User: The target is a DUF2147 domain-containing protein from Spirosomataceae: MIALLLSGLSILTSFTSTAVENRIVGIWQSVDNDLRVEMYAHNGQYNGRLAWFLCADDDPPMAAQLDTENPNPALRSRPWLGMNIVEQLTYTGHDEWSGGKVYDPNSGHTFEATVRLTNPDRLIVRGFWKTPLFGRNMQFHRIAPGEKQPGELSAKK

The starting minibinder is: MSVFEEVAEKLEEILDEYEEVKKTVPAYAALVWFYSKVDGVFDEYQGLDKELNKIIDEFYDAMAEHIDLPVDALAAVMKRQVKKAVREARELA

The predicted pose of the binder on its target:
């Protein structure tokens, strides 16, 4: 019979699994201090949206930057701010999320993506072409919600 | 020694080693070796300096643009880009 098994134990197992998978949820700042990604849960997967980025003096203000390098002309008028740059990650065990994609709006290129936590506050995104052998690591550290934008602290490298 | 000099020296050593590796293994294996060595250097130095990051970004952008080329053509692009990175890093040293 299954009535007892529908009980809190099944619910606890589900919450435990979600808690483990949700460790990448949060706001992450690049080690270059030039962008922030908000990682969030969506339909059993994980996405990351561009939450902030450093604008050069000659660039449009952050709210006005558009996705002009996108290979699809229909998407070129969408703002950078708030767009998903990481999508479709699923937890595959051992502190790793796989099967996703990462989009670089500077170049218009999309890569396959894996993500791993090296510790609770350090996240590595590897974007790659066809095989992880041909890829690039992008490194991030976790930031507290509401923490000031790094423009005051790091813009002058 | 500056980080620019460090990167330039590591990349030059990789360029020299690549010429020897090409003689002893198939072209695809040599390309994977070459990429892995360069990727390792750039991963180590990424985030340390804004001008160095521009050099690193240029390499990866070029690789992404040309990744579908045949092995020998991709290897030529990579070699050219690594030599460019060496020159640019030396100019900033």
């Amino acid at each position: 019979m299954i009535a007892l098994l529908l009980s809190g134990l099944s619910i606890l197992t589900s919450f435990t699994s979600t808690a483990v998978e949700n460790r990448i949820v949060g706001i992450w700042q690049s080690v270059d201090n030039d962008l922030r990604v908000e990682m969030y849960a969506h339909n059993g997967q994980y996405n990351g949206r561009l939450a902030w980025f450093l604008c050069a003096d000659d660039d449009p203000p952050m709210a006005a930057q558009l996705d002009t390098e996108n290979p699809n002309p229909a998407l070129r008028s969408r703002p950078w701010l708030g767009m998903n740059i990481v999508e479709q990650l699923t937890y595959t065990g051992h502190d790793e999320w796989s099967g996703g994609k990462v989009y670089d709006p500077n170049s218009g290129h999309t890569f396959e993506a894996t993500v791993r936590l090296t510790n609770p506050d350090r996240l590595i995104v590897r974007g790659f072409w066809k095989t992880p052998l041909f890829g690039r690591n992008m490194q991030f550290h976790r930031i507290a919600p509401g923490e000031k934008q790094p423009g005051e602290l790091s813009a002058k490298k | 020694m500056s980080v620019f000099e460090e990167v330039a020296e590591k990349l030059e050593e990789i360029l020299d080693e690549y010429e020897e590796v090409k003689k002893t293994v198939p072209a695809y294996a040599a390309l994977v070796w070459f990429y892995s060595k360069v990727d390792g250097v750039f991963d180590e130095y990424q985030g340390l300096d804004k001008e160095l990051n521009k050099i690193i970004d240029e390499f990866y952008d070029a690789m992404a643009e040309h990744i579908d080329l045949p092995v020998d053509a991709l290897a030529a692009v990579m070699k050219r880009q690594v030599k460019k990175a060496v020159r640019e890093a030396r100019e900033l040293a």

Expert: All structures and binding effects here are computed, and none of these binders has been made or measured.

User: The first trial is I67M+D68E, in a binder loop. I67 touches target W129 and F134, and D68 forms a salt bridge with target K130. Gain, loss or no change?

Expert: A predicted gain, so this becomes the parent, the design that further mutations build on. M67 keeps only W129, and E68 has no lasting partner. These contacts don't explain the improvement.

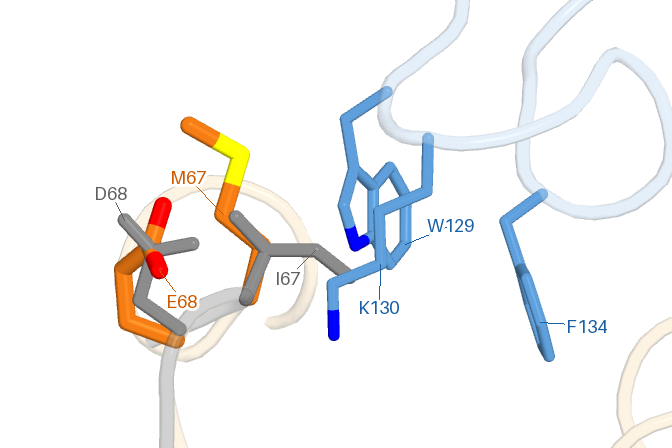
I67M+D68E beside target W129, K130 and F134, with old side chains gray, new ones orange and target residues blue. These views use one predicted model apiece and draw its polar contacts as dashes; the discussion ignores those that don't recur across predictions.

User: I56, in binder helix 3, grazes target R136. Could I56E boost binding?

Expert: Yes, it is predicted to, and it is carried forward. E56 still only grazes R136, while binder Q46 shifts from that arginine to target V31 and Q139. A negative charge near the arginine may help.

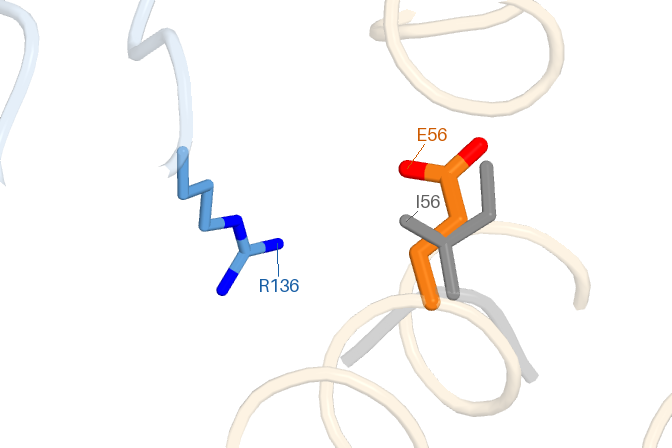
I56E beside target R136.

User: In helix 3, N53 hydrogen-bonds to target D32, and A64 lies against target F111 and W129. Does binding go down after N53K+A64P?

Expert: No, predicted binding stays about level, and the parent stands. K53 gains a salt bridge to target D34 but approaches positive target R136, while P64 touches only F111. Proline can strain a helix, so opposing effects may cancel.

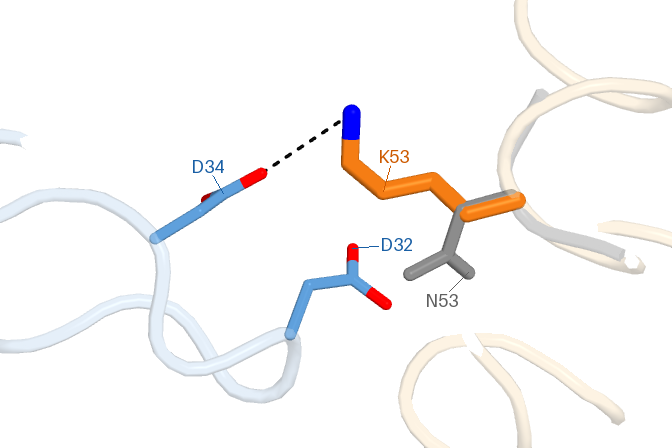
N53K beside target D32 and D34.

User: Q81, in helix 4, has no stable contact with the target. What does Q81E do to affinity?

Expert: It leaves predicted affinity about the same and is not kept. E81 finds no partner either, probably because it lies outside the interface.

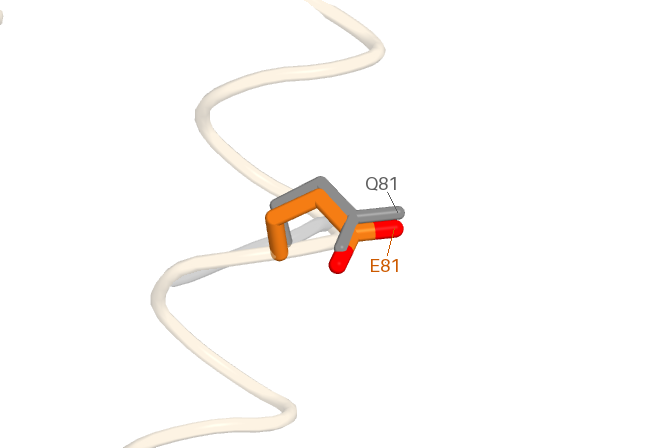
Q81E, with no target residue near enough to draw.

User: Y60, in helix 3, rests against target R136. Is Y60H bad news for binding?

Expert: Yes, predicted binding weakens, so Y60 stays. H60 still meets R136, but binder D43 loses a hydrogen bond to target Q139. The smaller ring may cover the arginine less well.

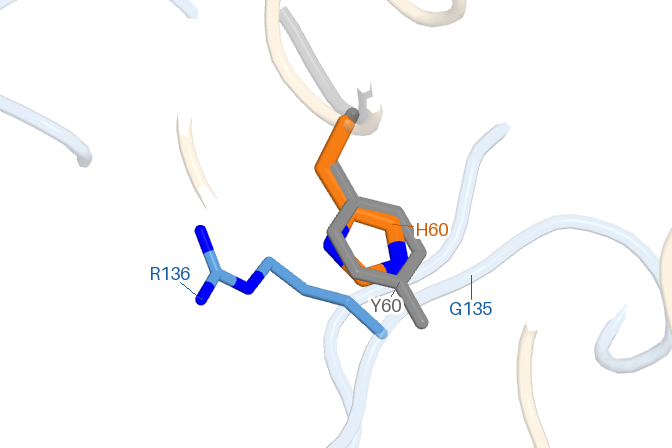
Y60H beside target G135 and R136.

User: Y35, in helix 2, contacts target F134 and G135 and hydrogen-bonds to the G135 backbone. Classify binding after Y35Q as increased, decreased or unchanged.

Expert: Greatly decreased in the prediction, so the parent stands. Q35 keeps the hydrogen bond and the F134 contact but no longer lies against G135, and several contacts shift elsewhere. A flexible polar side chain seems a poor substitute for a broad ring over glycine.

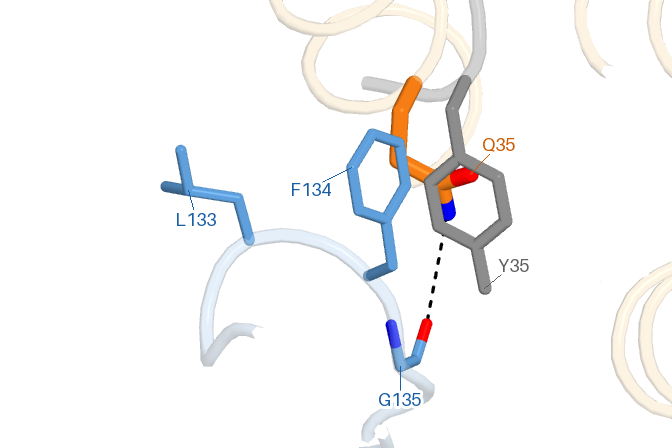
Y35Q beside target L133, F134 and G135.

User: D39, in helix 2, pairs with target R126. Binder loop residue Q46 touches target V31 and Q139 and hydrogen-bonds to the target backbone at N137 and Q139. Gain, loss or no change from D39L+Q46D?

Expert: A large predicted loss, and neither is kept. The binder cannot be placed reliably, so its new contacts are unknown. Leucine cannot form the salt bridge, and aspartate may be too short to reach the backbone. Either could be responsible.

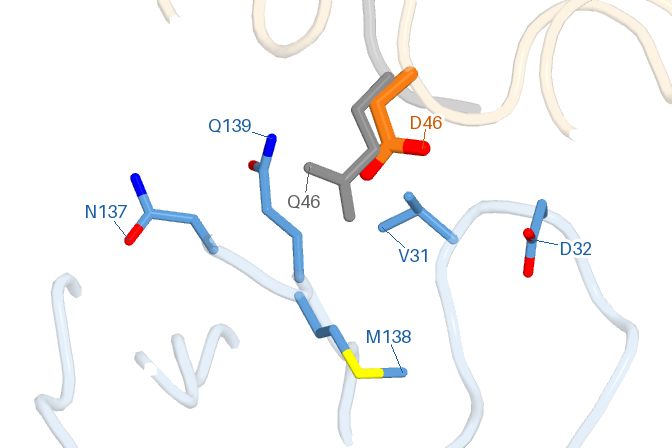
Q46D beside target V31, D32, N137, M138 and Q139.

User: D43, in helix 2, hydrogen-bonds to target N137 and Q139, whose backbone binder Q46 holds. D57, in helix 3, pairs with target R136. Could D43Y+Q46Y+D57N boost binding?

Expert: No, predicted binding falls sharply, and the parent stays. Both tyrosines touch the target without making those hydrogen bonds, and N57 replaces a salt bridge with a hydrogen bond. The lost polar pairings probably matter, though no single mutation can be blamed.

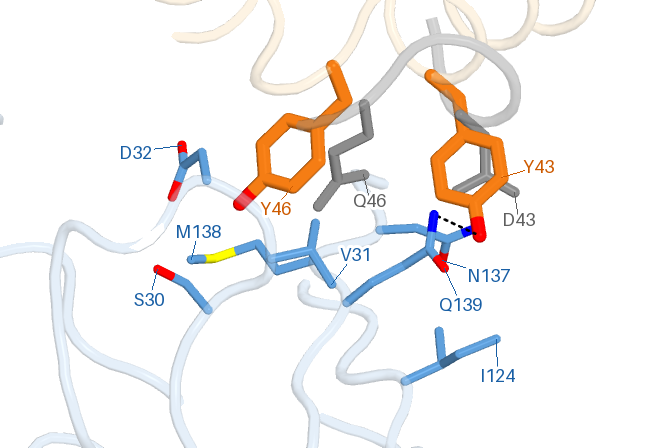
D43Y+Q46Y beside target V31, D32, N137, M138 and Q139.

User: Binder D43, N53 and D57 hold target N137 and Q139, D32, and R136, respectively. Does binding go down after D43N+N53D+D57L?

Expert: Yes, it is predicted to drop, so all three are discarded. N43 keeps a backbone hydrogen bond to Q139 but loses the side-chain bonds, D53 faces negative D32, and L57 hardly reaches R136. Repulsion and the missing salt bridge may both contribute.

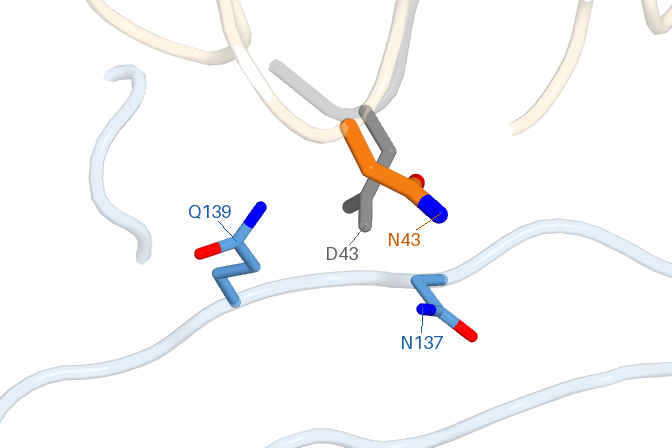
D43N beside target N137 and Q139.

User: K37, in helix 2, has no regular target partner. Binder N53 bonds to target D32, and in this parent E68 pairs with target K130. What does K37H+N53K+E68D do to affinity?

Expert: It raises predicted affinity, giving a new parent. H37 stays uninvolved, and D68 only brushes K130. K53 touches D32 and forms a salt bridge with target D34, despite target R136 nearby. Lysine plausibly suits this acidic loop, but it is not tried alone and gives no gain alongside A64P.

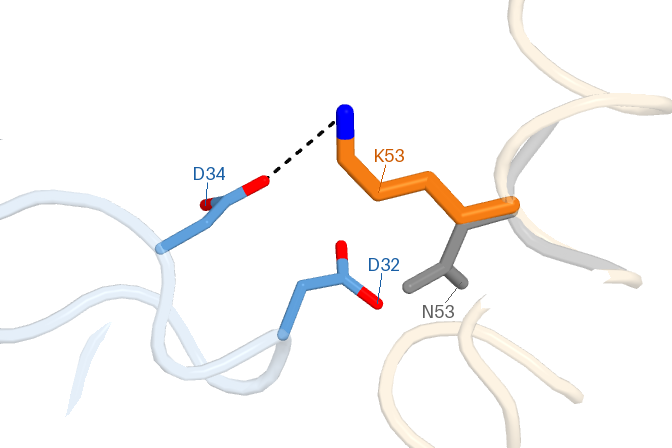
N53K beside target D32 and D34.

User: Binder loop residue P26 has no lasting contact, Y35 lies against target W129, F134 and G135, and M67 touches W129. Is P26S+Y35H+M67I bad news for binding?

Expert: Yes, predicted binding is far weaker, and the parent stands. S26 stays free, I67 adds target K130, and H35 bonds to the target backbone at L133 and G135 but leaves W129. Given Y35Q, the smaller, more polar H35 is the main suspect.

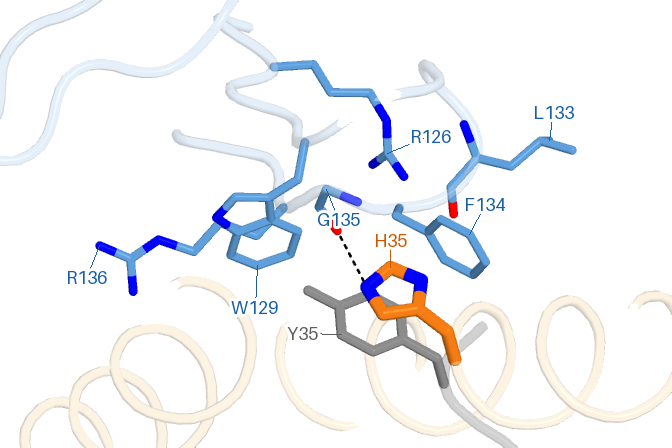
Y35H beside target W129, L133, F134 and G135.

User: In helix 2, L31 touches target F134, and V32 touches target L133 and F134. Binder K53 pairs with target D34. Classify the effect of L31M+V32Y+K53A on binding.

Expert: Decreased, by prediction, so none is kept. M31 retains F134, but binder Y32 and Y28 lose it, and A53 has no salt bridge. Crowding around F134, the missing charge or both could explain this.

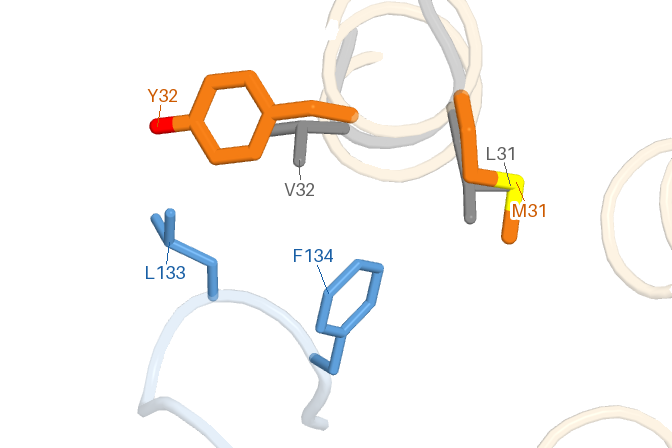
L31M+V32Y beside target L133 and F134.

User: Binder Q46 holds the target backbone at N137 and Q139, and M63, in helix 3, touches target W129. Gain, loss or no change from Q46E+M63W?

Expert: A predicted loss, leaving the parent in place. W63 adds target F134, while E46 keeps Q139, loses the N137 bond and sits near negative target D32. Glutamate lacks glutamine's hydrogen-bond donor, which may matter, though tryptophan's bulk could also hurt.

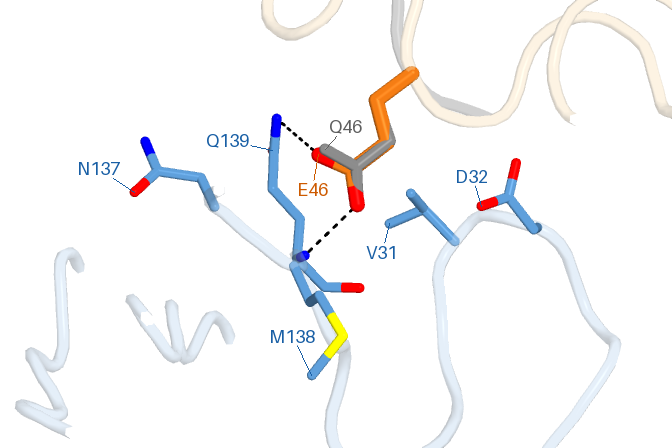
Q46E beside target V31, D32, N137, M138 and Q139.

User: Binder Y35 contacts target W129, F134 and G135 and bonds to the G135 backbone. Could Y35F boost binding?

Expert: No, predicted binding stays about level, and Y35 remains. F35 loses the hydrogen bond and W129 but still covers F134 and G135. Together with Y35Q, this suggests that the large ring matters more than the hydroxyl.

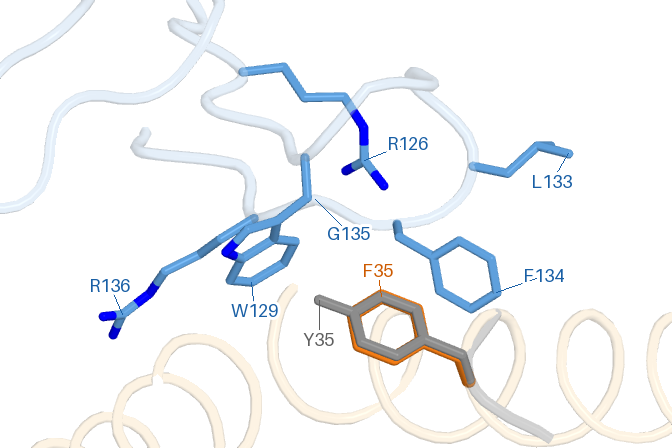
Y35F beside target W129, L133, F134 and G135.

User: Binder L31 leans on target F134, and Q46 bonds to target N137 and Q139. Does binding go down after L31H+Q46H?

Expert: Yes, steeply in the prediction, so the parent stays. H31 scarcely meets F134, H46 turns to target D32, and binder D43 loses N137. The pair probably loosens both the hydrophobic cluster and the hold on the target strand.

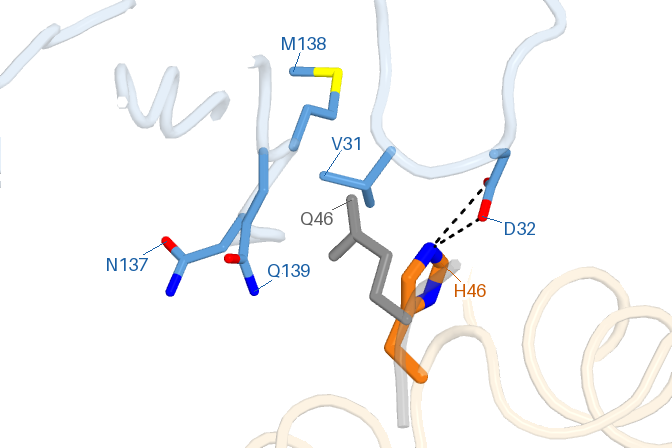
Q46H beside target V31, D32, N137, M138 and Q139.

User: Which design is best overall, and what does this target want?

Expert: The best carries K37H+N53K+I56E+I67M, with position 68 back to aspartate. It is predicted to bind far better than the start, through a confidently modelled interface: MSVFEEVAEKLEEILDEYEEVKKTVPAYAALVWFYSHVDGVFDEYQGLDKELKKIEDEFYDAMAEHMDLPVDALAAVMKRQVKKAVREARELA

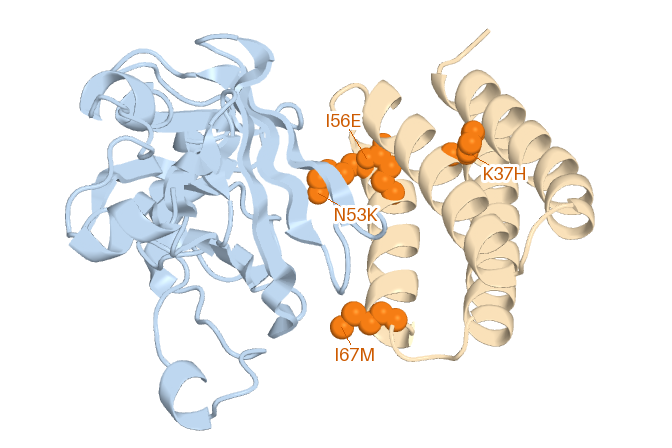
The final complex, with the target pale blue, the binder pale orange and side chains that differ from the start as orange spheres.

The predictions favor hydrophobic binder residues Y28, L31 and V32 around target F134, and tyrosine or phenylalanine at 35 over target G135. Binder M63 and M67 cover target W129, and Y60 rests against target R136.

They also favor matched polar partners: binder D43 and Q46 for target N137 and Q139, and acidic D39 and D57 for target R126 and R136. Glutamate is preferred to isoleucine at 56, and lysine at 53 probably suits target D32 and D34.

They argue against smaller polar side chains at binder position 35 and histidine at 60. Less certainly, since these mutations come in combinations, they disfavor replacing Q46, removing the acids at 39, 43 or 57, and putting a polar residue at 31, a bulky one at 32 or an acid at 53.